User: The target is the ribonuclease E inhibitor RraB from an unclassified Nocardioides.
Target sequence: MPIERPRPPQRPFDTGHAGDDEQLTQMSEQRHLVTPRRWTHFLFFPDEAVAHAVGAERGVEWQIDVLATPDSSGWTLQLTRDAVQVSALAVKQARADFTVLAQSRGGEYDGWRAWL
Starting minibinder: DKIKKIVKKVIKVLKKLIKYTTSKRVKKGLKIVIKFLAKVFGVDVDVDDDDDDDYTYEEYLDIANSIADYLHLYNREASFPLNTVMNYLQAQQ

Here is the predicted structure of the unmutated complex.
Amino acid sequence: MPIERPRPPQRPFDTGHAGDDEQLTQMSEQRHLVTPRRWTHFLFFPDEAVAHAVGAERGVEWQIDVLATPDSSGWTLQLTRDAVQVSALAVKQARADFTVLAQSRGGEYDGWRAWL
Amino acid sequence: DKIKKIVKKVIKVLKKLIKYTTSKRVKKGLKIVIKFLAKVFGVDVDVDDDDDDDYTYEEYLDIANSIADYLHLYNREASFPLNTVMNYLQAQQ
């Protein structure tokens, strides 16, 4: 009589970005995609002033923080929203939108994190 | 030996946080801090060795403080043990 209540992880995600797919898979395995989460995006800029300027444009919609990158290579603009249902679609859309935003000002989108 | 137990807990949390971010710069900083704390406090760790870091002690402290700031903003529960360790290290100066 098999006991099969624990399911294997959900099927692989296909957002078009391998790192995002892996992150979503790990979150799904821990059931972290079931509930809304605080969700942070990282936009990297070499210049602190640029990070602040981009953040100021978004400050109505997002919680804005500018910190030196943890590896000391530049500056990270952090854009955070509370109570977000993190999904493959949301991740794919956010990467597309923030990549354009960051690149338009000489930066790059450096991924995202959901809070535990 | 209370601090060593806290350091082991911090390292475990930082390893978990590596799994939950797609930021390569945040992942790199987390790995740097894990290796730094492991060396300072004599804790064995199994960390990806694709980094060949050559920072001064003060530079390691700066990176660790940057990670503490990051955790404070995003995961306060995870930030308290790291802040405790950083306060301990600063008090040794």

Expert: All structures and outcomes here are computed predictions, not laboratory measurements.

User: What does S66N do in the first round?

Expert: The modelled interface improves greatly. The starting binder has no reliable placement, whereas Asn66, in helix 3, rests against target Pro70 and hydrogen-bonds to Ser72 and the backbone of Thr69 and Pro70. Its longer amide side chain probably reaches this loop better than serine. This becomes the parent sequence.

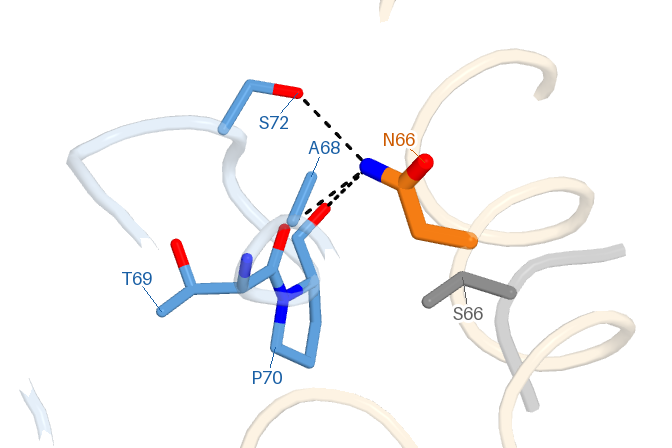
Binder replacement S66N near target Thr69, Pro70 and Ser72, with the old side chain gray, the new one orange and target residues blue. The close-ups each come from a single predicted structure, whose polar contacts are dashed; the text counts only contacts that most of the models share.

User: What about Y20S together with D62Q?

Expert: Predicted binding is improved, and both are kept. In helix 1, Tyr20 hydrogen-bonds to target Gln30 and lies against His32 and Leu116; Ser20 instead hydrogen-bonds to Arg113. Binder Thr21 also gains a bond to the target's Trp112 backbone. Position 62, in helix 3, merely shifts from grazing target Pro70 to grazing Ser72. The contacts point toward Ser20, but neither replacement is tested alone.

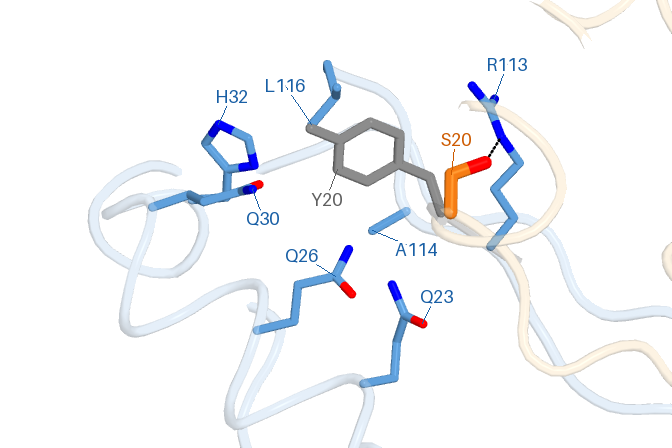
Y20S with target Gln30, His32, Arg113 and Leu116.

User: And Y74D?

Expert: Predicted binding is essentially unchanged, so the parent sequence stays. Tyr74, in helix 3, sits against target Phe42, Gln78, Arg113 and Trp115, while aspartate makes no lasting contact. Binder Tyr70 picks up Phe42, which may compensate.

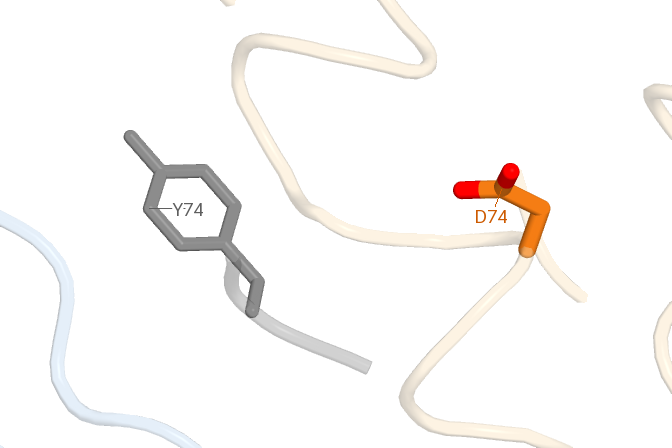
Y74D with the old binder overlaid on the new pose and no target residue near enough to draw.

User: How does L73A fare?

Expert: It scores below the parent sequence and is dropped. Leu73, in helix 3, nestles against target Asp65 and Leu67, while alanine only brushes Leu67, Gln78 and Trp115. A methyl group seems too small to cover this patch.

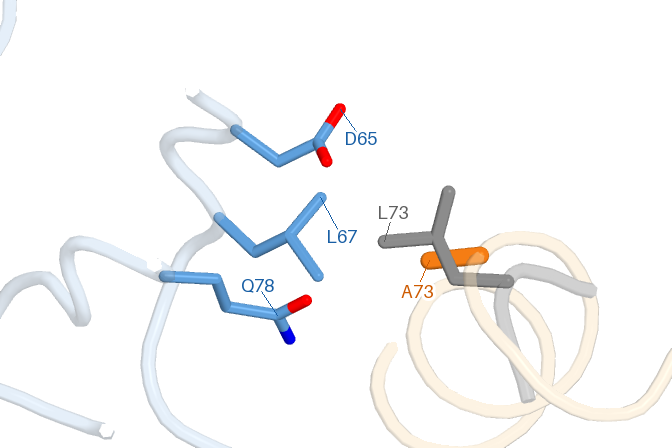
L73A with target Asp65, Leu67 and Gln78.

User: What happens with D69Y?

Expert: The modelled interface deteriorates sharply, and the replacement is discarded. Asp69, in helix 3, leans on target Leu67; tyrosine finds no stable partner. Binder Tyr70 loses target Pro70 and its hydrogen bond to Thr76, and takes over Phe42 from binder Tyr74. The bulky ring may unseat the helix.

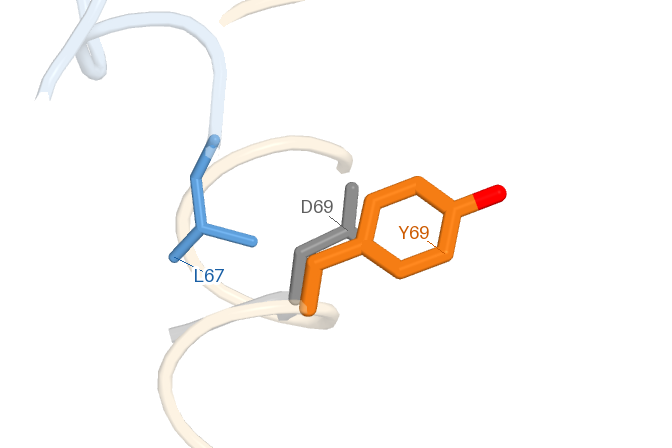
D69Y beside target Leu67.

User: And R25E?

Expert: It is expected to hurt badly and is not kept. Arg25, in helix 2, lies against target Phe44 and Asp110, forms salt bridges with Glu108 and Asp110, and hydrogen-bonds to Asp110 through its backbone. With glutamate, the binder has no dependable placement, plausibly because a negative charge now faces an acidic patch.

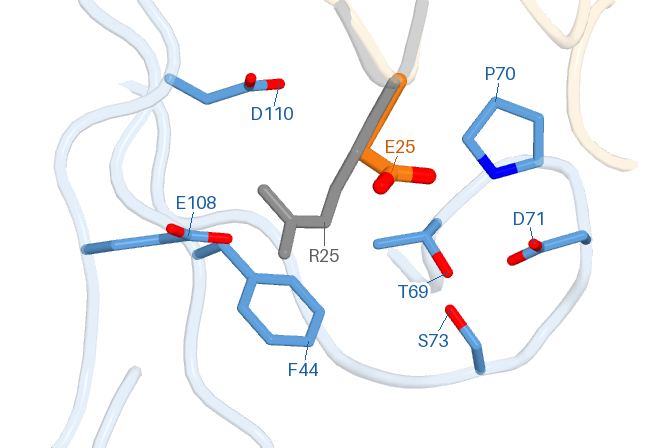
R25E with target Phe44, Glu108 and Asp110.

User: What does G29A do?

Expert: Predicted binding is greatly reduced, so glycine stays. Gly29, in helix 2, only skims target Pro70, yet with alanine the model cannot place the binder reliably. That faint contact does not explain the loss, though there may be no room for a methyl group.

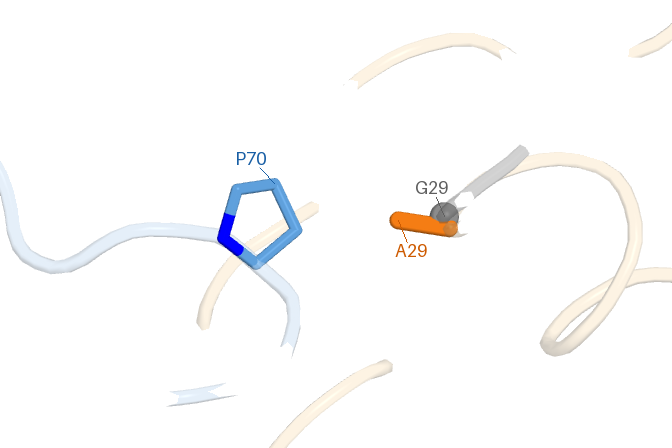
G29A beside target Pro70.

User: How about T21S?

Expert: It is inferior by the score and is set aside. Thr21, in the loop after helix 1, hydrogen-bonds to the target's Trp112 backbone and presses against Arg113. Serine only grazes these residues, Gln23 and Phe42, and binder Lys19 loses its backbone bond to target Gln26. Threonine's methyl group probably helps hold the loop in position.

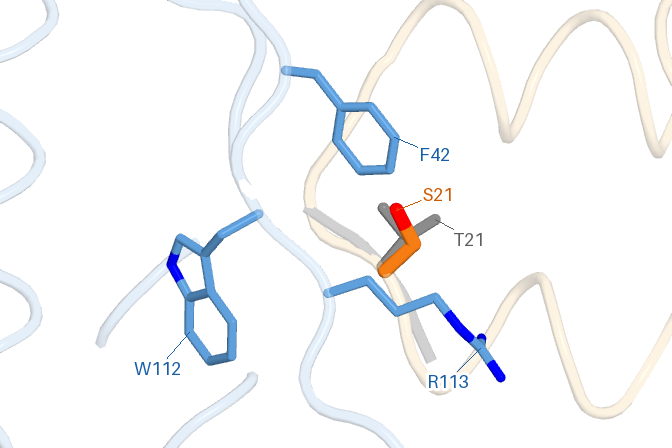
T21S with target Phe42, Trp112 and Arg113.

User: And next door, T22A?

Expert: This scores far below the parent sequence, which stands. Thr22 fits against target Gln23 and Trp112, and hydrogen-bonds to the Trp112 backbone through both its backbone and its side chain. Alanine leaves the binding position uncertain, suggesting that the hydroxyl and branched shape anchor the loop.

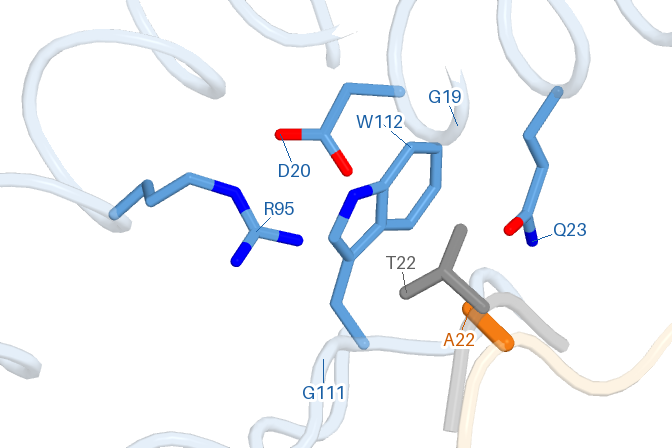
T22A with target Gln23, Gly111 and Trp112.

User: What if a round combines R25E and N66S?

Expert: The modelled interface deteriorates severely, and neither is retained. The pair removes Arg25's salt bridges to target Glu108 and Asp110 and Asn66's hydrogen bonds to the target's Pro70 loop, leaving no credible pose. R25E does that alone, so this round says nothing separate about N66S.

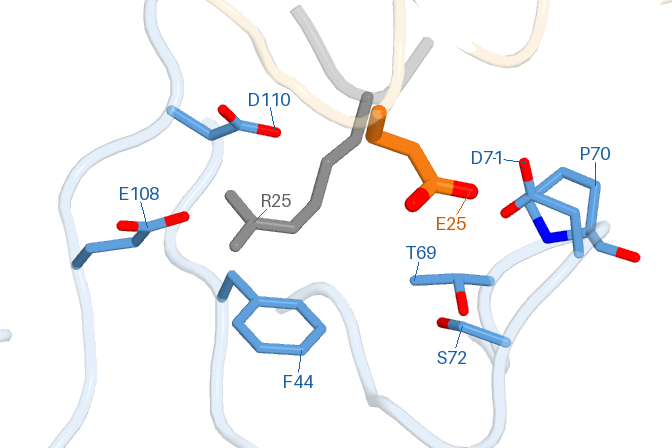
R25E with target Phe44, Pro70, Glu108 and Asp110.

User: What about K24Y?

Expert: Predicted binding is about the same, and the parent sequence keeps lysine. Either residue at this helix 2 position hydrogen-bonds to target Asp110 through its backbone, which likely explains the tolerance. Binder Arg25 gains some packing against target Glu108, without evident benefit.

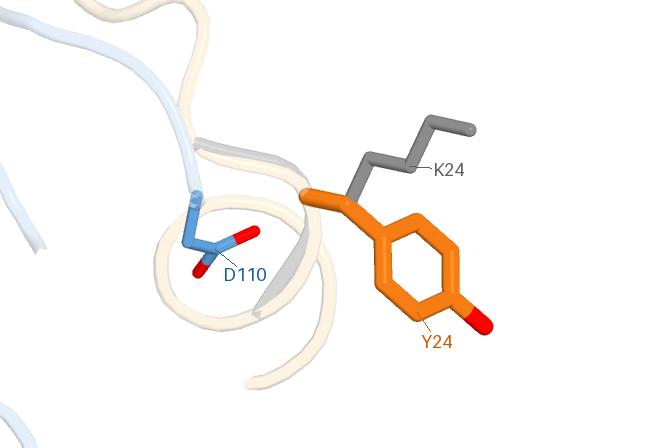
K24Y beside target Asp110.

User: How does T22M do?

Expert: It is expected to hurt greatly and is dropped. Threonine's contacts with target Gln23 and Trp112 give way to an unresolved placement. Methionine is larger and alanine smaller, but both lack the hydroxyl and early branch, so those features probably matter more than size.

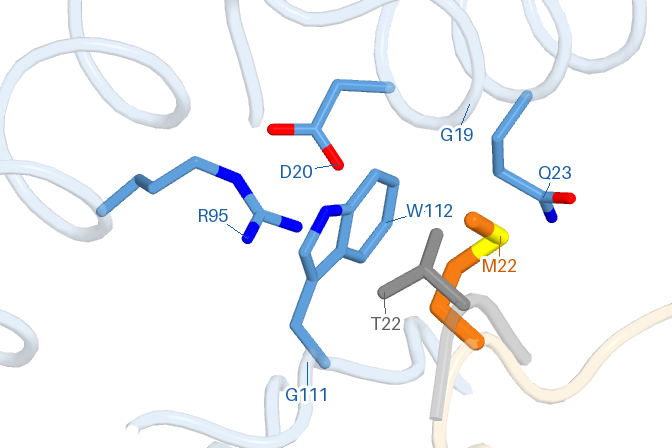
T22M with target Gln23, Gly111 and Trp112.

User: And D69K?

Expert: It scores level with the parent sequence, so aspartate remains. Lysine touches target Leu67 more lightly than aspartate does. Charge appears unimportant here, and a flexible chain may move aside where tyrosine's ring cannot.

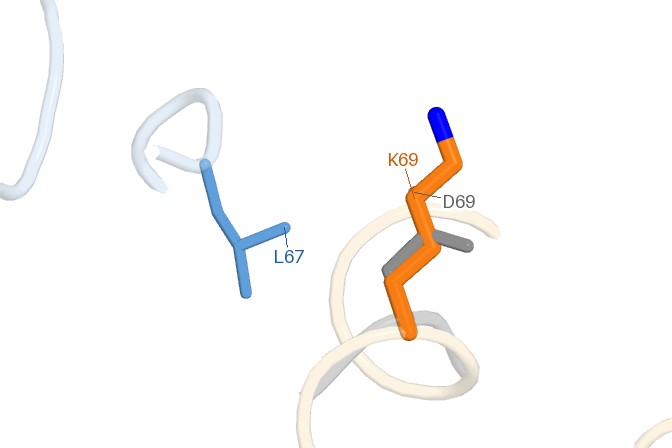
D69K beside target Leu67.

User: What comes of V26L?

Expert: The result is superior by the score and becomes the parent sequence. Val26, in helix 2, just brushes target Pro70 and Asp110, while leucine reaches Phe42, a good hydrophobic partner for its longer side chain. Binder Leu17 also gains packing against target Arg113, although binder Leu73 loses target Leu67.

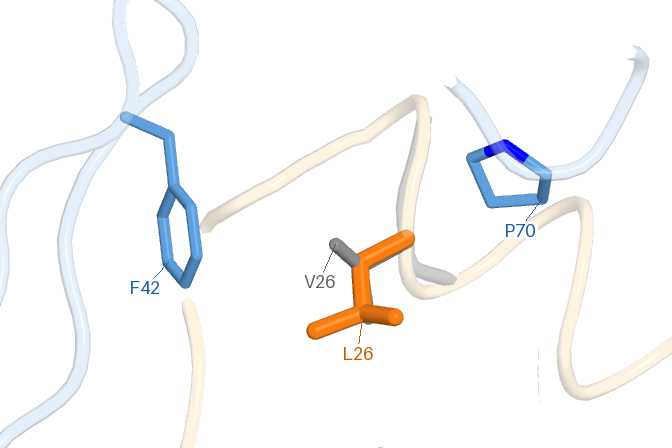
V26L with target Phe42 and Pro70.

User: What does Y74D do on this parent sequence?

Expert: Predicted binding is reduced, so tyrosine stays. Tyr74 lies against target Phe42, Arg113 and Trp115 and hydrogen-bonds to Gln78. Aspartate keeps Trp115 and forms a salt bridge with Arg113, but binder Leu17 loses that arginine, and binder Tyr70 loses its bond to the target's Ala68 backbone. Since the same replacement is neutral before V26L, the ring's value seems to depend on its neighbours.

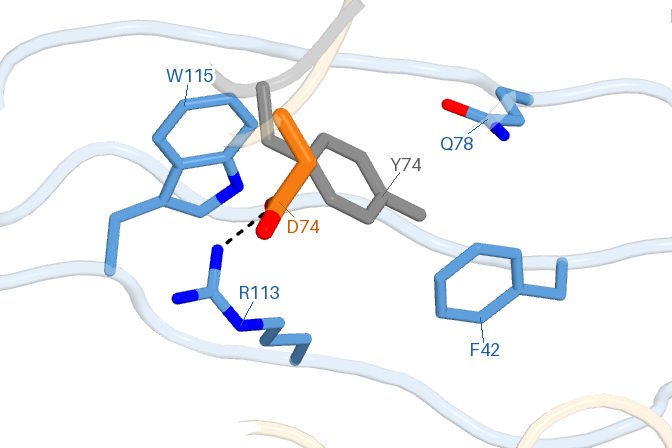
Y74D with target Phe42, Gln78, Arg113 and Trp115.

User: And S20A with I63S?

Expert: The pair scores below the parent sequence and is not adopted. Ala20 gives up serine's hydrogen bond to target Arg113 and only skims the surface. In helix 3, Ser63 trades isoleucine's packing on target Pro70 for a bond to its backbone. Binder Thr21 loses target Arg113 and binder Tyr70 loses target Ala68, while binder Leu73 regains target Leu67. Either replacement could be responsible.

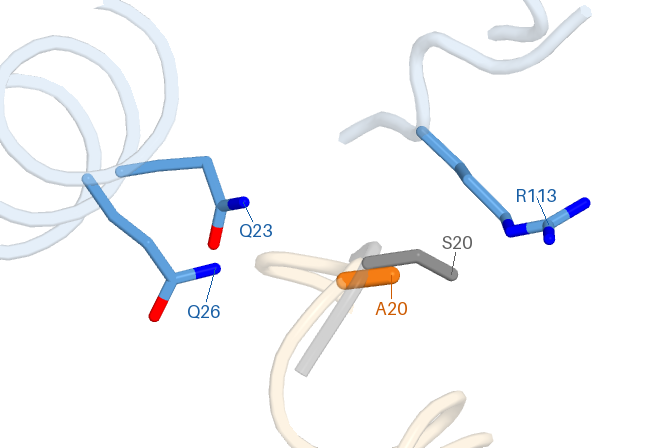
S20A with target Gln23, Gln26 and Arg113.

User: Which design is best overall?

Expert: The one carrying Y20S, V26L, D62Q and S66N, which scores far above the start and has a confidently modelled interface.
Final sequence: DKIKKIVKKVIKVLKKLIKSTTSKRLKKGLKIVIKFLAKVFGVDVDVDDDDDDDYTYEEYLQIANNIADYLHLYNREASFPLNTVMNYLQAQQ

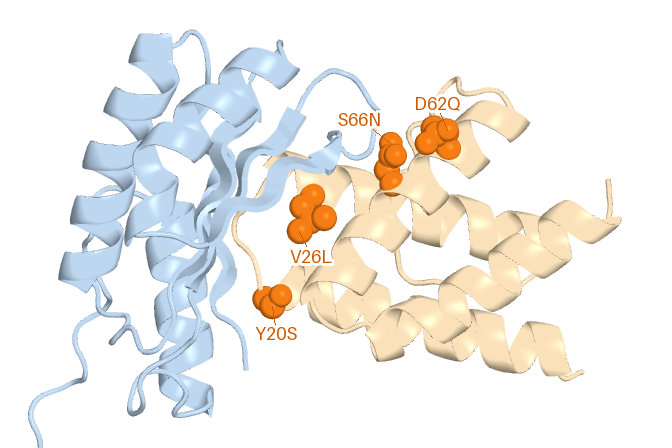
The final complex, with the target pale blue, the binder pale orange and side chains that differ from the start as orange spheres.

User: What does this target want from a binder?

Expert: The predictions favor a loop held against the target's Trp112 backbone by Thr21 and especially Thr22, followed by positively charged Arg25 facing target Glu108 and Asp110. They favor leucine at binder position 26 to reach target Phe42, and glycine at 29. Ser20 supplies a hydrogen bond to target Arg113, though its benefit is never isolated.

On binder helix 3, they favor the amide of Asn66 against the target's Pro70 loop, a sizeable hydrophobic residue at 73 and, with Leu26 present, tyrosine at 74. Binder Tyr70 also contacts target Leu67, Ala68, Pro70 and Thr76, but is never varied. Binder position 24 tolerates tyrosine, and 69 accepts either charge.

The models argue against replacing either threonine, putting a negative charge at 25, enlarging 29, placing a bulky ring at 69 or shortening 73.